# Mutating a minibinder against an Enterococcus DUF1541 domain-containing protein

Target sequence: MITSERNRNKNNQADLKKAQQPKFQIDEQVTVTTGYSPGTQAMTGKIAGSYDTRAYTVTYQPTNGQPLVVNYKWIIQEEIVDSPKEKLTNGKMVLLNADHQIGMEGAKAVIESSISTTVYKIEYPELANETGTHQVWMIEEDLMQPGNE

Starting binder: MSEEEREEEIMEMIKRATFHFVRLNGDEKEKRLVSEYDLTDEDWVELFELLMKKDPKFMKSYAMAFAPRR

Predicted starting complex, target first:
């Protein structure tokens, strides 16, 4: 078994600041608006975590030969190798310290946009997990309260 | 869709594909060129064509990633 030394140096994620006044509370059920189309059923899940940070849209070249991933949402400041505290400007090249998808860890990425916001981690029911690609981090615009019609 | 809108989408694909290819794969001089200078549309096309000659398979994959929708 071979262990990556970069994985052993994941200290940036220990700096996550828990959200001070999150819109959605831990264990609250939410509906995911990303991927929703009229005539389809929106996915639901529970809030598993909430943090105040800077979230980035990135375009990155996977390390495993897969095609360029354009405008991936979201990578947070703490998931960028040697990230300063300051906002990374658009067009800057960075290395990712995240493994949301196979090929992402250690990949080169270009910063496309940023927002300082609360990010949420969602836990999906077991049956819902079988139906497609889910973002690892969500922001408030990605979510709505259940029964909000 | 107007022909003018389609031509603008193709130019945007060229610029974005070339910019990202250079930022992720280019040398220091190329990276500064695409970041610090106001390149013309003609400059972007010329750079795109040079990169397509240099690494056609890899550059084509970038072009496809930013290709306009129908």
């Amino acid at each position: 078994m071979i262990t990556s030394e970069r994985n052993r140096n994941k200290n940036n994620q220990a700096d996550l600041k828990k959200a001070q006044q999150p819109k959605f509370q831990i264990d609250e059920q939410v509906t995911v608006t990303t991927g929703y189309s009229p005539g389809t059923q929106a996915m639901t899940g529970k809030i598993a975590g909430s943090y105040d940070t800077r979230a980035y849209t990135v375009t990155y070249q996977p390390t495993n030969g897969q095609p360029l991933v354009v405008n991936y949402k979201w990578i947070i400041q703490e998931e960028i190798v040697d990230s300063p505290k300051e906002k990374l400007t658009n067009g800057k090249m960075v290395l990712l310290n995240a493994d949301h998808q196979i090929g992402m860890e250690g990949a080169k990425a270009v910063i496309e946009s940023s927002i300082s916001t609360t990010v949420y981690k969602i836990e999906y029911p077991e049956l819902a997990n079988e139906t497609g690609t889910h973002q690892v981090w969500m922001i408030e615009e990605d979510l709505m309260q259940p029964g909000n019609e | 869709m107007s022909e003018e809108e389609r031509e603008e989408e193709i130019m945007e694909m060229i610029k974005r594909a070339t910019f990202h290819f250079v930022r992720l794969n280019g040398d220091e001089k190329e990276k500064r060129l695409v970041s610090e200078y106001d390149l013309t549309d003609e400059d972007w096309v010329e750079l795109f064509e040079l990169l397509m000659k240099k690494d056609p398979k890899f550059m084509k994959s970038y072009a496809m990633a930013f290709a306009p929708r129908r």

Every structure and binding effect here is a computed prediction, not a measurement.

## F19M + A65I

Is the interaction with the target likely to be reinforced by F19M + A65I?

Result: No, likely severely undermined. In the starting binder, F19 (helix 1) rests on target G91, and A65 (helix 4) on target L68. Losing a flat ring and enlarging an alanine could each spoil the fit, and no reliable pose emerges. The starting binder remains the incumbent, the best design so far.

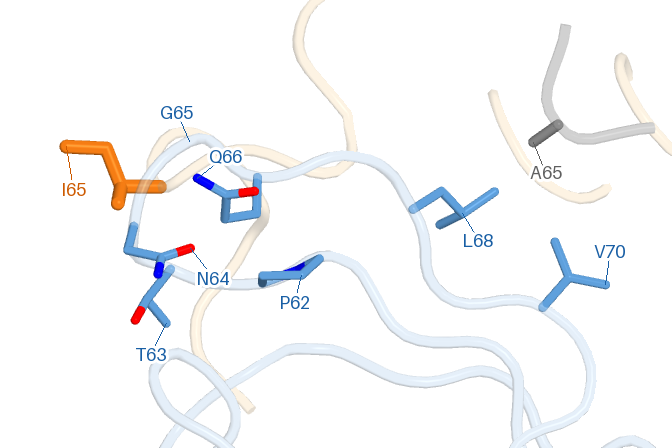
A65I (old side chain gray, new orange) is overlaid on the earlier pose near target Q66, L68 and V70 (blue). Throughout, dashed lines are the polar contacts of just the one model drawn; the description keeps to bonds found in a majority of the models.

## R23M + L24E

What's R23M + L24E likely to do to binding?

Result: Likely diminish it greatly. On helix 1, R23 hydrogen-bonds to the target's G91 backbone, while L24 nestles against target K108, A109 and V110. The variant has no dependable pose. Burying glutamate's charge may be costly, but the two mutations cannot be separated here.

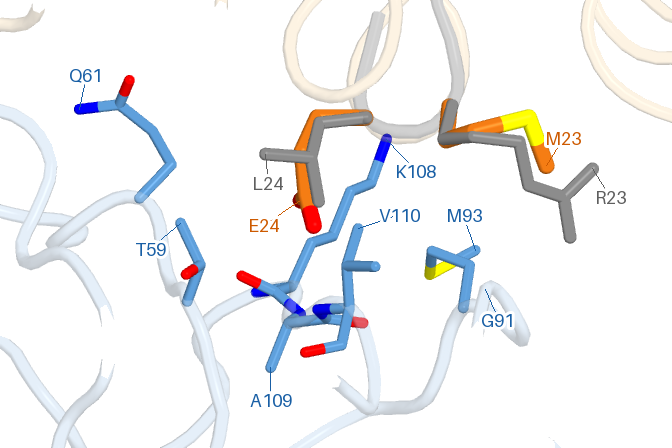
R23M + L24E is overlaid on the earlier pose beside target G91, M93 and K108–V110.

## F58Y

Up, down, or flat: how does F58Y affect predicted binding?

Result: Down, sharply. F58, on helix 4, lies against target Q61. Tyrosine adds only a hydroxyl, yet the binder's placement becomes uncertain, perhaps because that group lacks room or a partner.

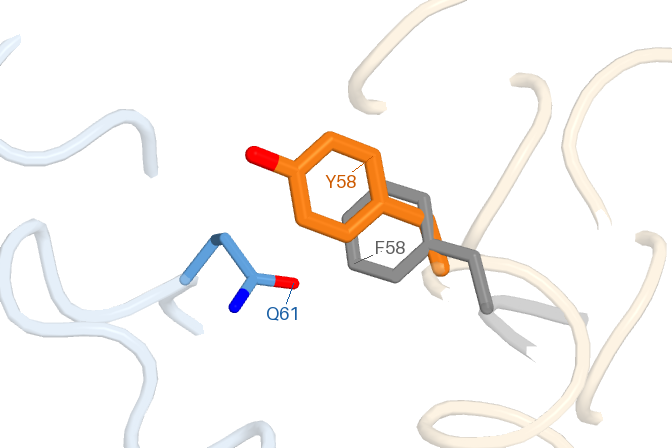
F58Y is shown with target Q61.

## F19L + F66L

Is F19L + F66L likely to strengthen the interaction?

Result: No, likely to weaken it greatly. F19 covers target G91, and F66 (helix 4) meets target L68 and V70. Leucines stay hydrophobic but offer less surface than rings, which may explain why no convincing pose remains.

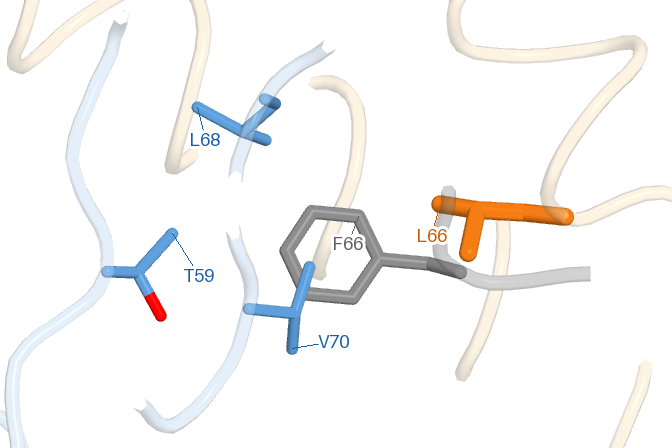
F66L is overlaid on the earlier pose near target T59, L68 and V70.

## K31R

What's K31R likely to do to binding?

Result: Likely enhance it. K31, on helix 2, only grazes target M93, and the arginine makes no consistent target contact in this design, so the contacts leave the gain unexplained. K31R joins the incumbent.

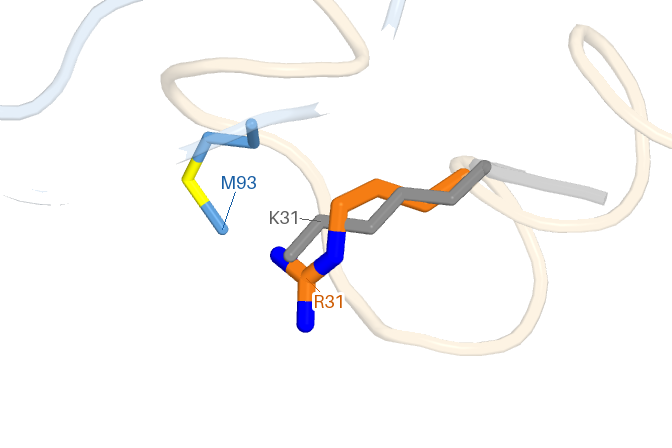
K31R is shown with target M93.

## R23M + F58L

Up, down, or flat: where does R23M + F58L send predicted binding?

Result: Up, by a lot. The binder gives up R23's hydrogen bond to target G91, and M23 instead settles onto target M93 and V110, hydrophobic partners that plausibly suit methionine. L58 just brushes target Q61, as F58 does in the incumbent, while binder L24 gains contact with Q61. Neither mutation can take sole credit, and both are carried forward.

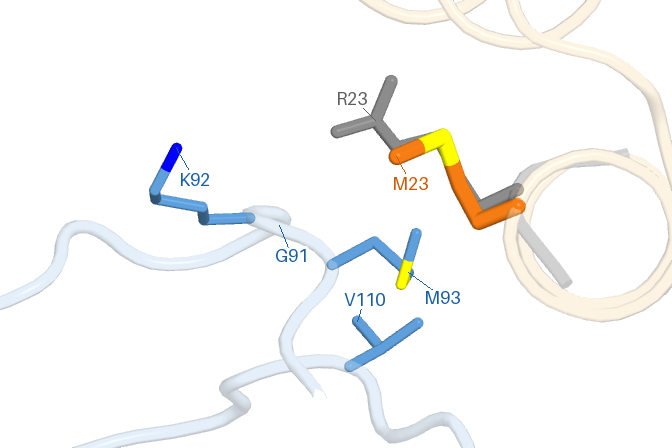
R23M is shown with target G91, K92, M93 and V110.

## L24N

Is the interaction likely to be reinforced by L24N?

Result: No, likely badly undermined. L24 now sits among target Q61, K108, A109 and V110. Asparagine is similar in size but polar, and leaves no reliable pose, suggesting that this spot needs a nonpolar side chain.

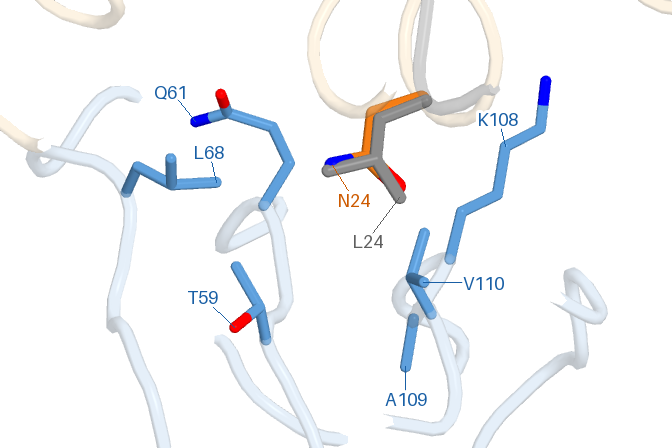
L24N is overlaid on the earlier pose near target Q61 and K108–V110.

## R16Q + F19K

What's R16Q + F19K likely to do to binding?

Result: Likely diminish it. On helix 1, R16 skims target N71 and F19 lies on target G91; neither replacement keeps a steady contact. Glycine leaves the backbone exposed, which probably suits a flat ring better than a flexible, charged lysine, though R16Q may contribute.

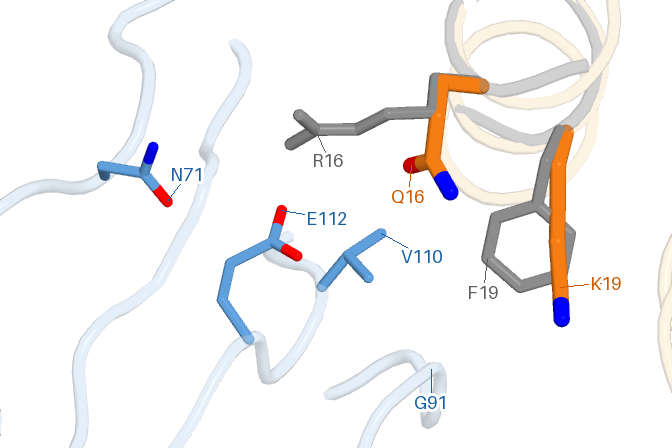
R16Q + F19K is shown with target N71, G91, V110 and E112.

## R16K + Y62Q

Up, down, or flat: how does R16K + Y62Q affect predicted binding?

Result: Down. Y62, on helix 4, hydrogen-bonds to target Q61 and leans on target L68, whereas glutamine scarcely reaches either. K16 loses the faint touch on target N71, and binder L24 parts from Q61. Tyrosine's double role looks like the larger loss, although it is not isolated.

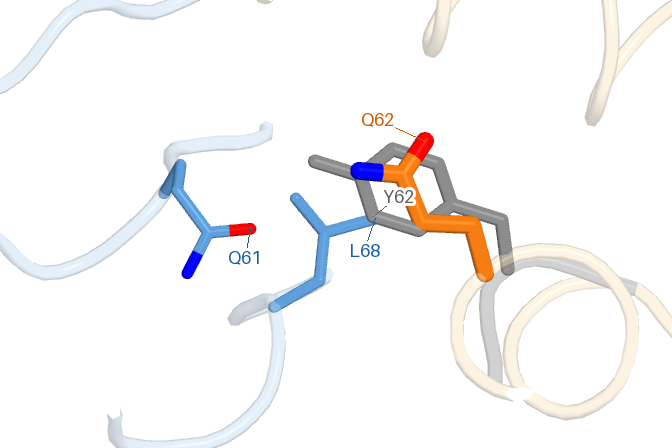
Y62Q is shown with target Q61 and L68.

## G26W

Is G26W likely to reinforce the interaction?

Result: No, likely to undermine it. Binder G26, in a loop, lightly touches target K108. Tryptophan finds no lasting contact, and binder L24 loses target Q61. The loop may need glycine's flexibility to position its neighbours.

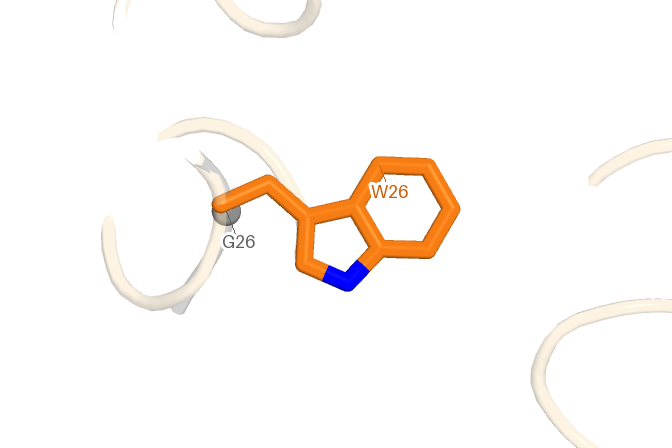
G26W is shown with no target residue near enough to draw.

## L24V + Y62F

What's L24V + Y62F likely to do to binding?

Result: Likely diminish it severely, with no trustworthy pose. Valine shortens the side chain reaching target Q61 and K108–V110, and phenylalanine lacks the hydroxyl for hydrogen bonding to Q61. Either conservative change could be responsible.

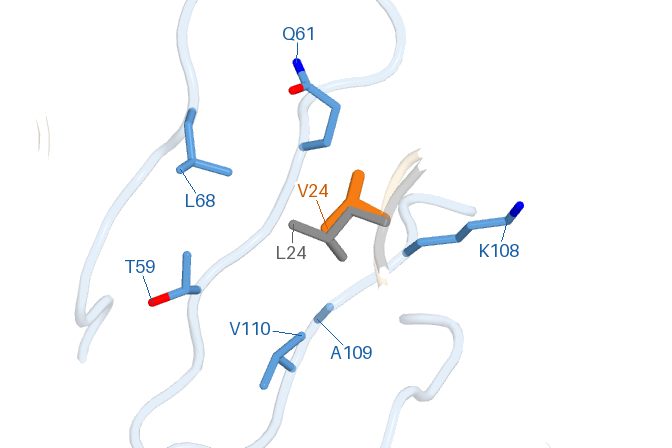
L24V is overlaid on the earlier pose near target Q61 and K108–V110.

## L24E + E28P

Up, down, or flat: what is expected of binding with L24E + E28P?

Result: Down, steeply, and the pose is unresolved. Glutamate again puts charge where L24 meets target A109 and V110, and nearby target K108 apparently does not compensate. Binder E28 has no regular target contact, but proline could disturb helix 2.

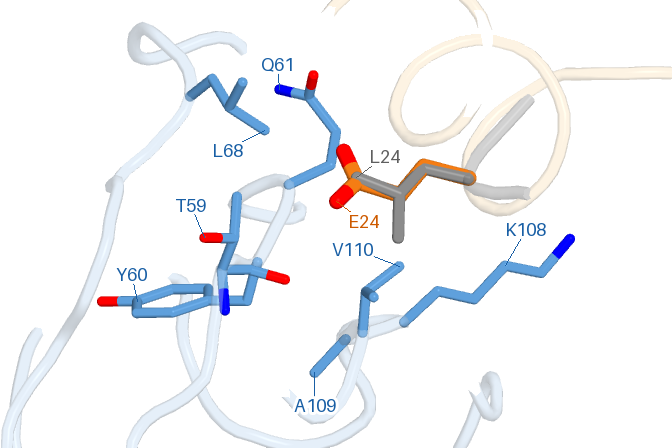
L24E is overlaid on the earlier pose near target Q61 and K108–V110.

## F19N

Is the interaction likely to be reinforced by F19N?

Result: No, likely greatly undermined. The small, polar asparagine loses F19's hold on target G91. Binder R16 gains a salt bridge to target E112, but that seems a poor substitute for the ring.

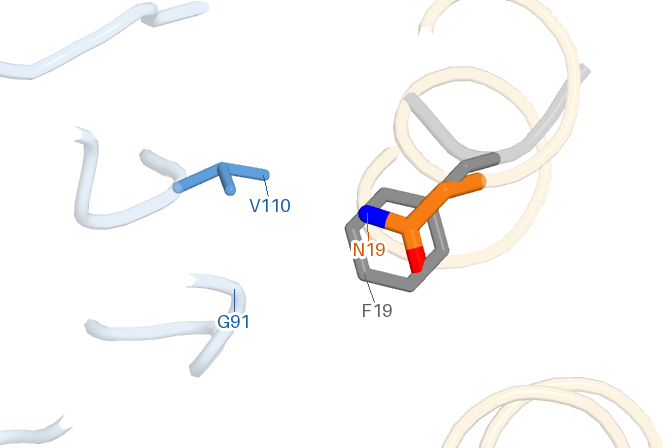
F19N is shown with target G91 and V110.

## H20Y

What's H20Y likely to do to binding?

Result: Likely diminish it. H20, on helix 1, presses on target T59 and V110 and hydrogen-bonds to target E112. Tyrosine keeps all of this and adds packing on E112, so the contacts do not explain the decline.

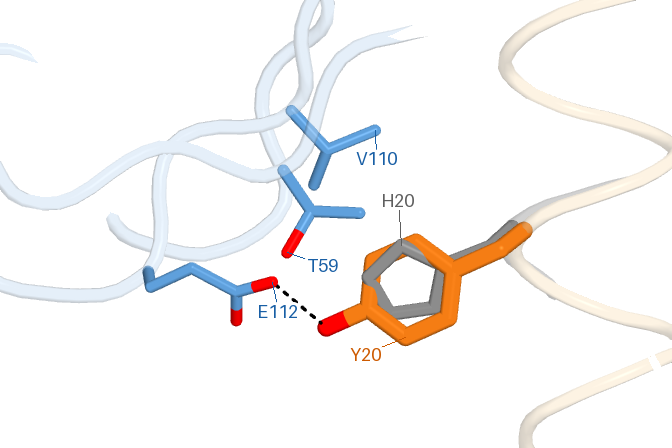
H20Y is shown with target T59, V110 and E112.

## L24A + Y62M

Up, down, or flat: how does L24A + Y62M affect predicted binding?

Result: Down, heavily, leaving no credible pose. Alanine removes most of the bulk facing target K108–V110, and methionine cannot reproduce Y62's hydrogen bond to target Q61. Being nonpolar is apparently not enough for this pair of positions.

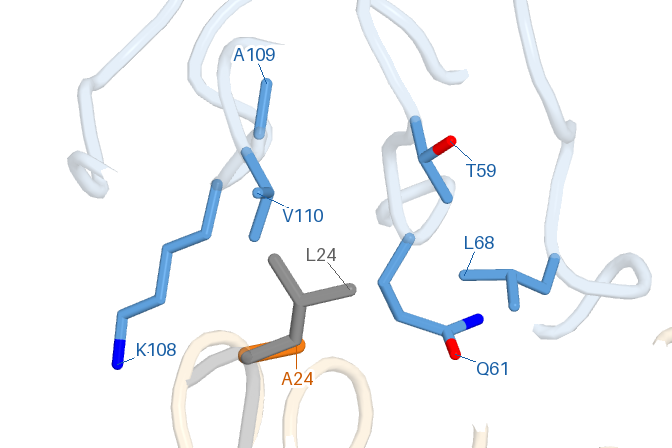
L24A is overlaid on the earlier pose near target Q61 and K108–V110.

## M23F + Y62W

Is M23F + Y62W likely to strengthen the interaction?

Result: No, likely to weaken it drastically. A rigid ring replaces the pliable M23 on target M93 and V110, and a broader one replaces Y62 at target Q61 and L68. Crowding at either site could explain the lack of a settled pose.

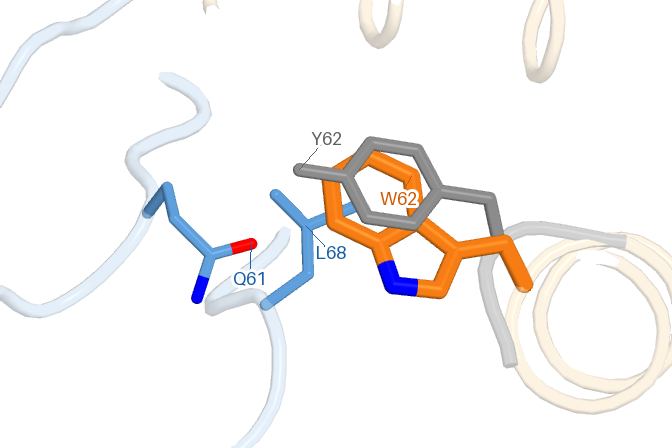
Y62W is overlaid on the earlier pose beside target Q61 and L68.

## F19Y + A63L

What's F19Y + A63L likely to do to binding?

Result: Likely next to nothing. Y19 keeps a ring on target G91 and adds a hydrogen bond to its backbone. Binder position 63, on helix 4, has no steady target contact as alanine or leucine. The incumbent stays.

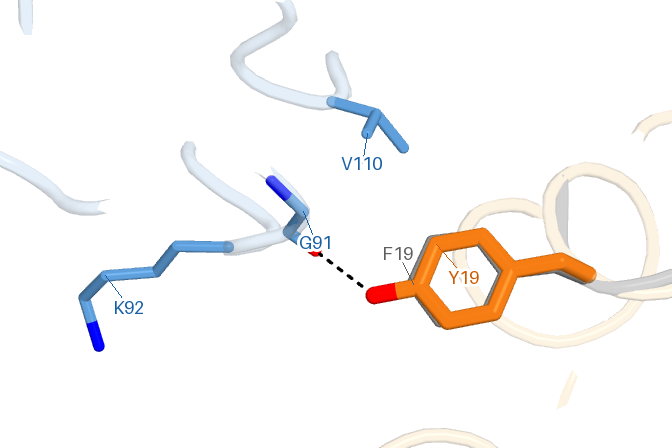
F19Y is shown with target G91, K92 and V110.

## What the predictions favor

The best design carries R23M + K31R + F58L, has a confidently modelled interface, and is predicted to bind far better than the starting binder.

Final binder: MSEEEREEEIMEMIKRATFHFVMLNGDEKERRLVSEYDLTDEDWVELFELLMKKDPKLMKSYAMAFAPRR

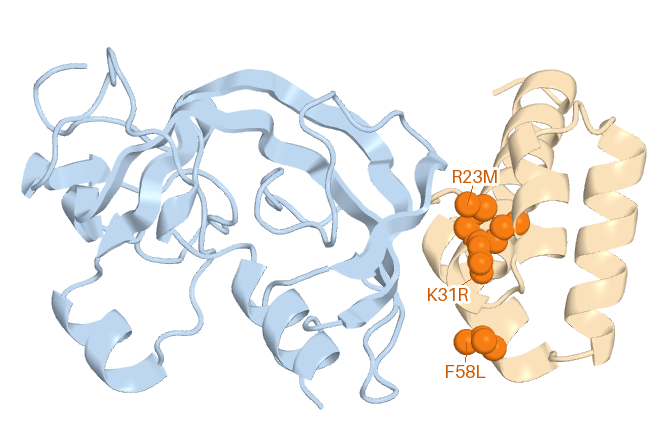
The final complex shows the target in pale blue, the binder in pale orange and the mutated side chains as orange spheres.

On binder helix 1, the predictions favor an aromatic ring at 19 over target G91, histidine at 20 linking target T59, V110 and E112, methionine at 23 on target M93 and V110, and leucine at 24 against target Q61 and K108–V110. L24 looks especially demanding: every design replacing it loses a reliable pose, though only L24N is tested alone.

On helix 4, they favor Y62 for its hydrogen bond to target Q61 and packing on L68, F66 over target L68 and V70, and leucine at 58, judged only alongside M23. Arginine is preferred at binder position 31; in the final model it rests on target M93 despite the like charge of target K108 nearby.

The predictions argue against polar or shorter side chains at binder position 24, losing the ring at 19, replacing Y62, tyrosine at 20 or 58, and tryptophan in place of the loop's G26.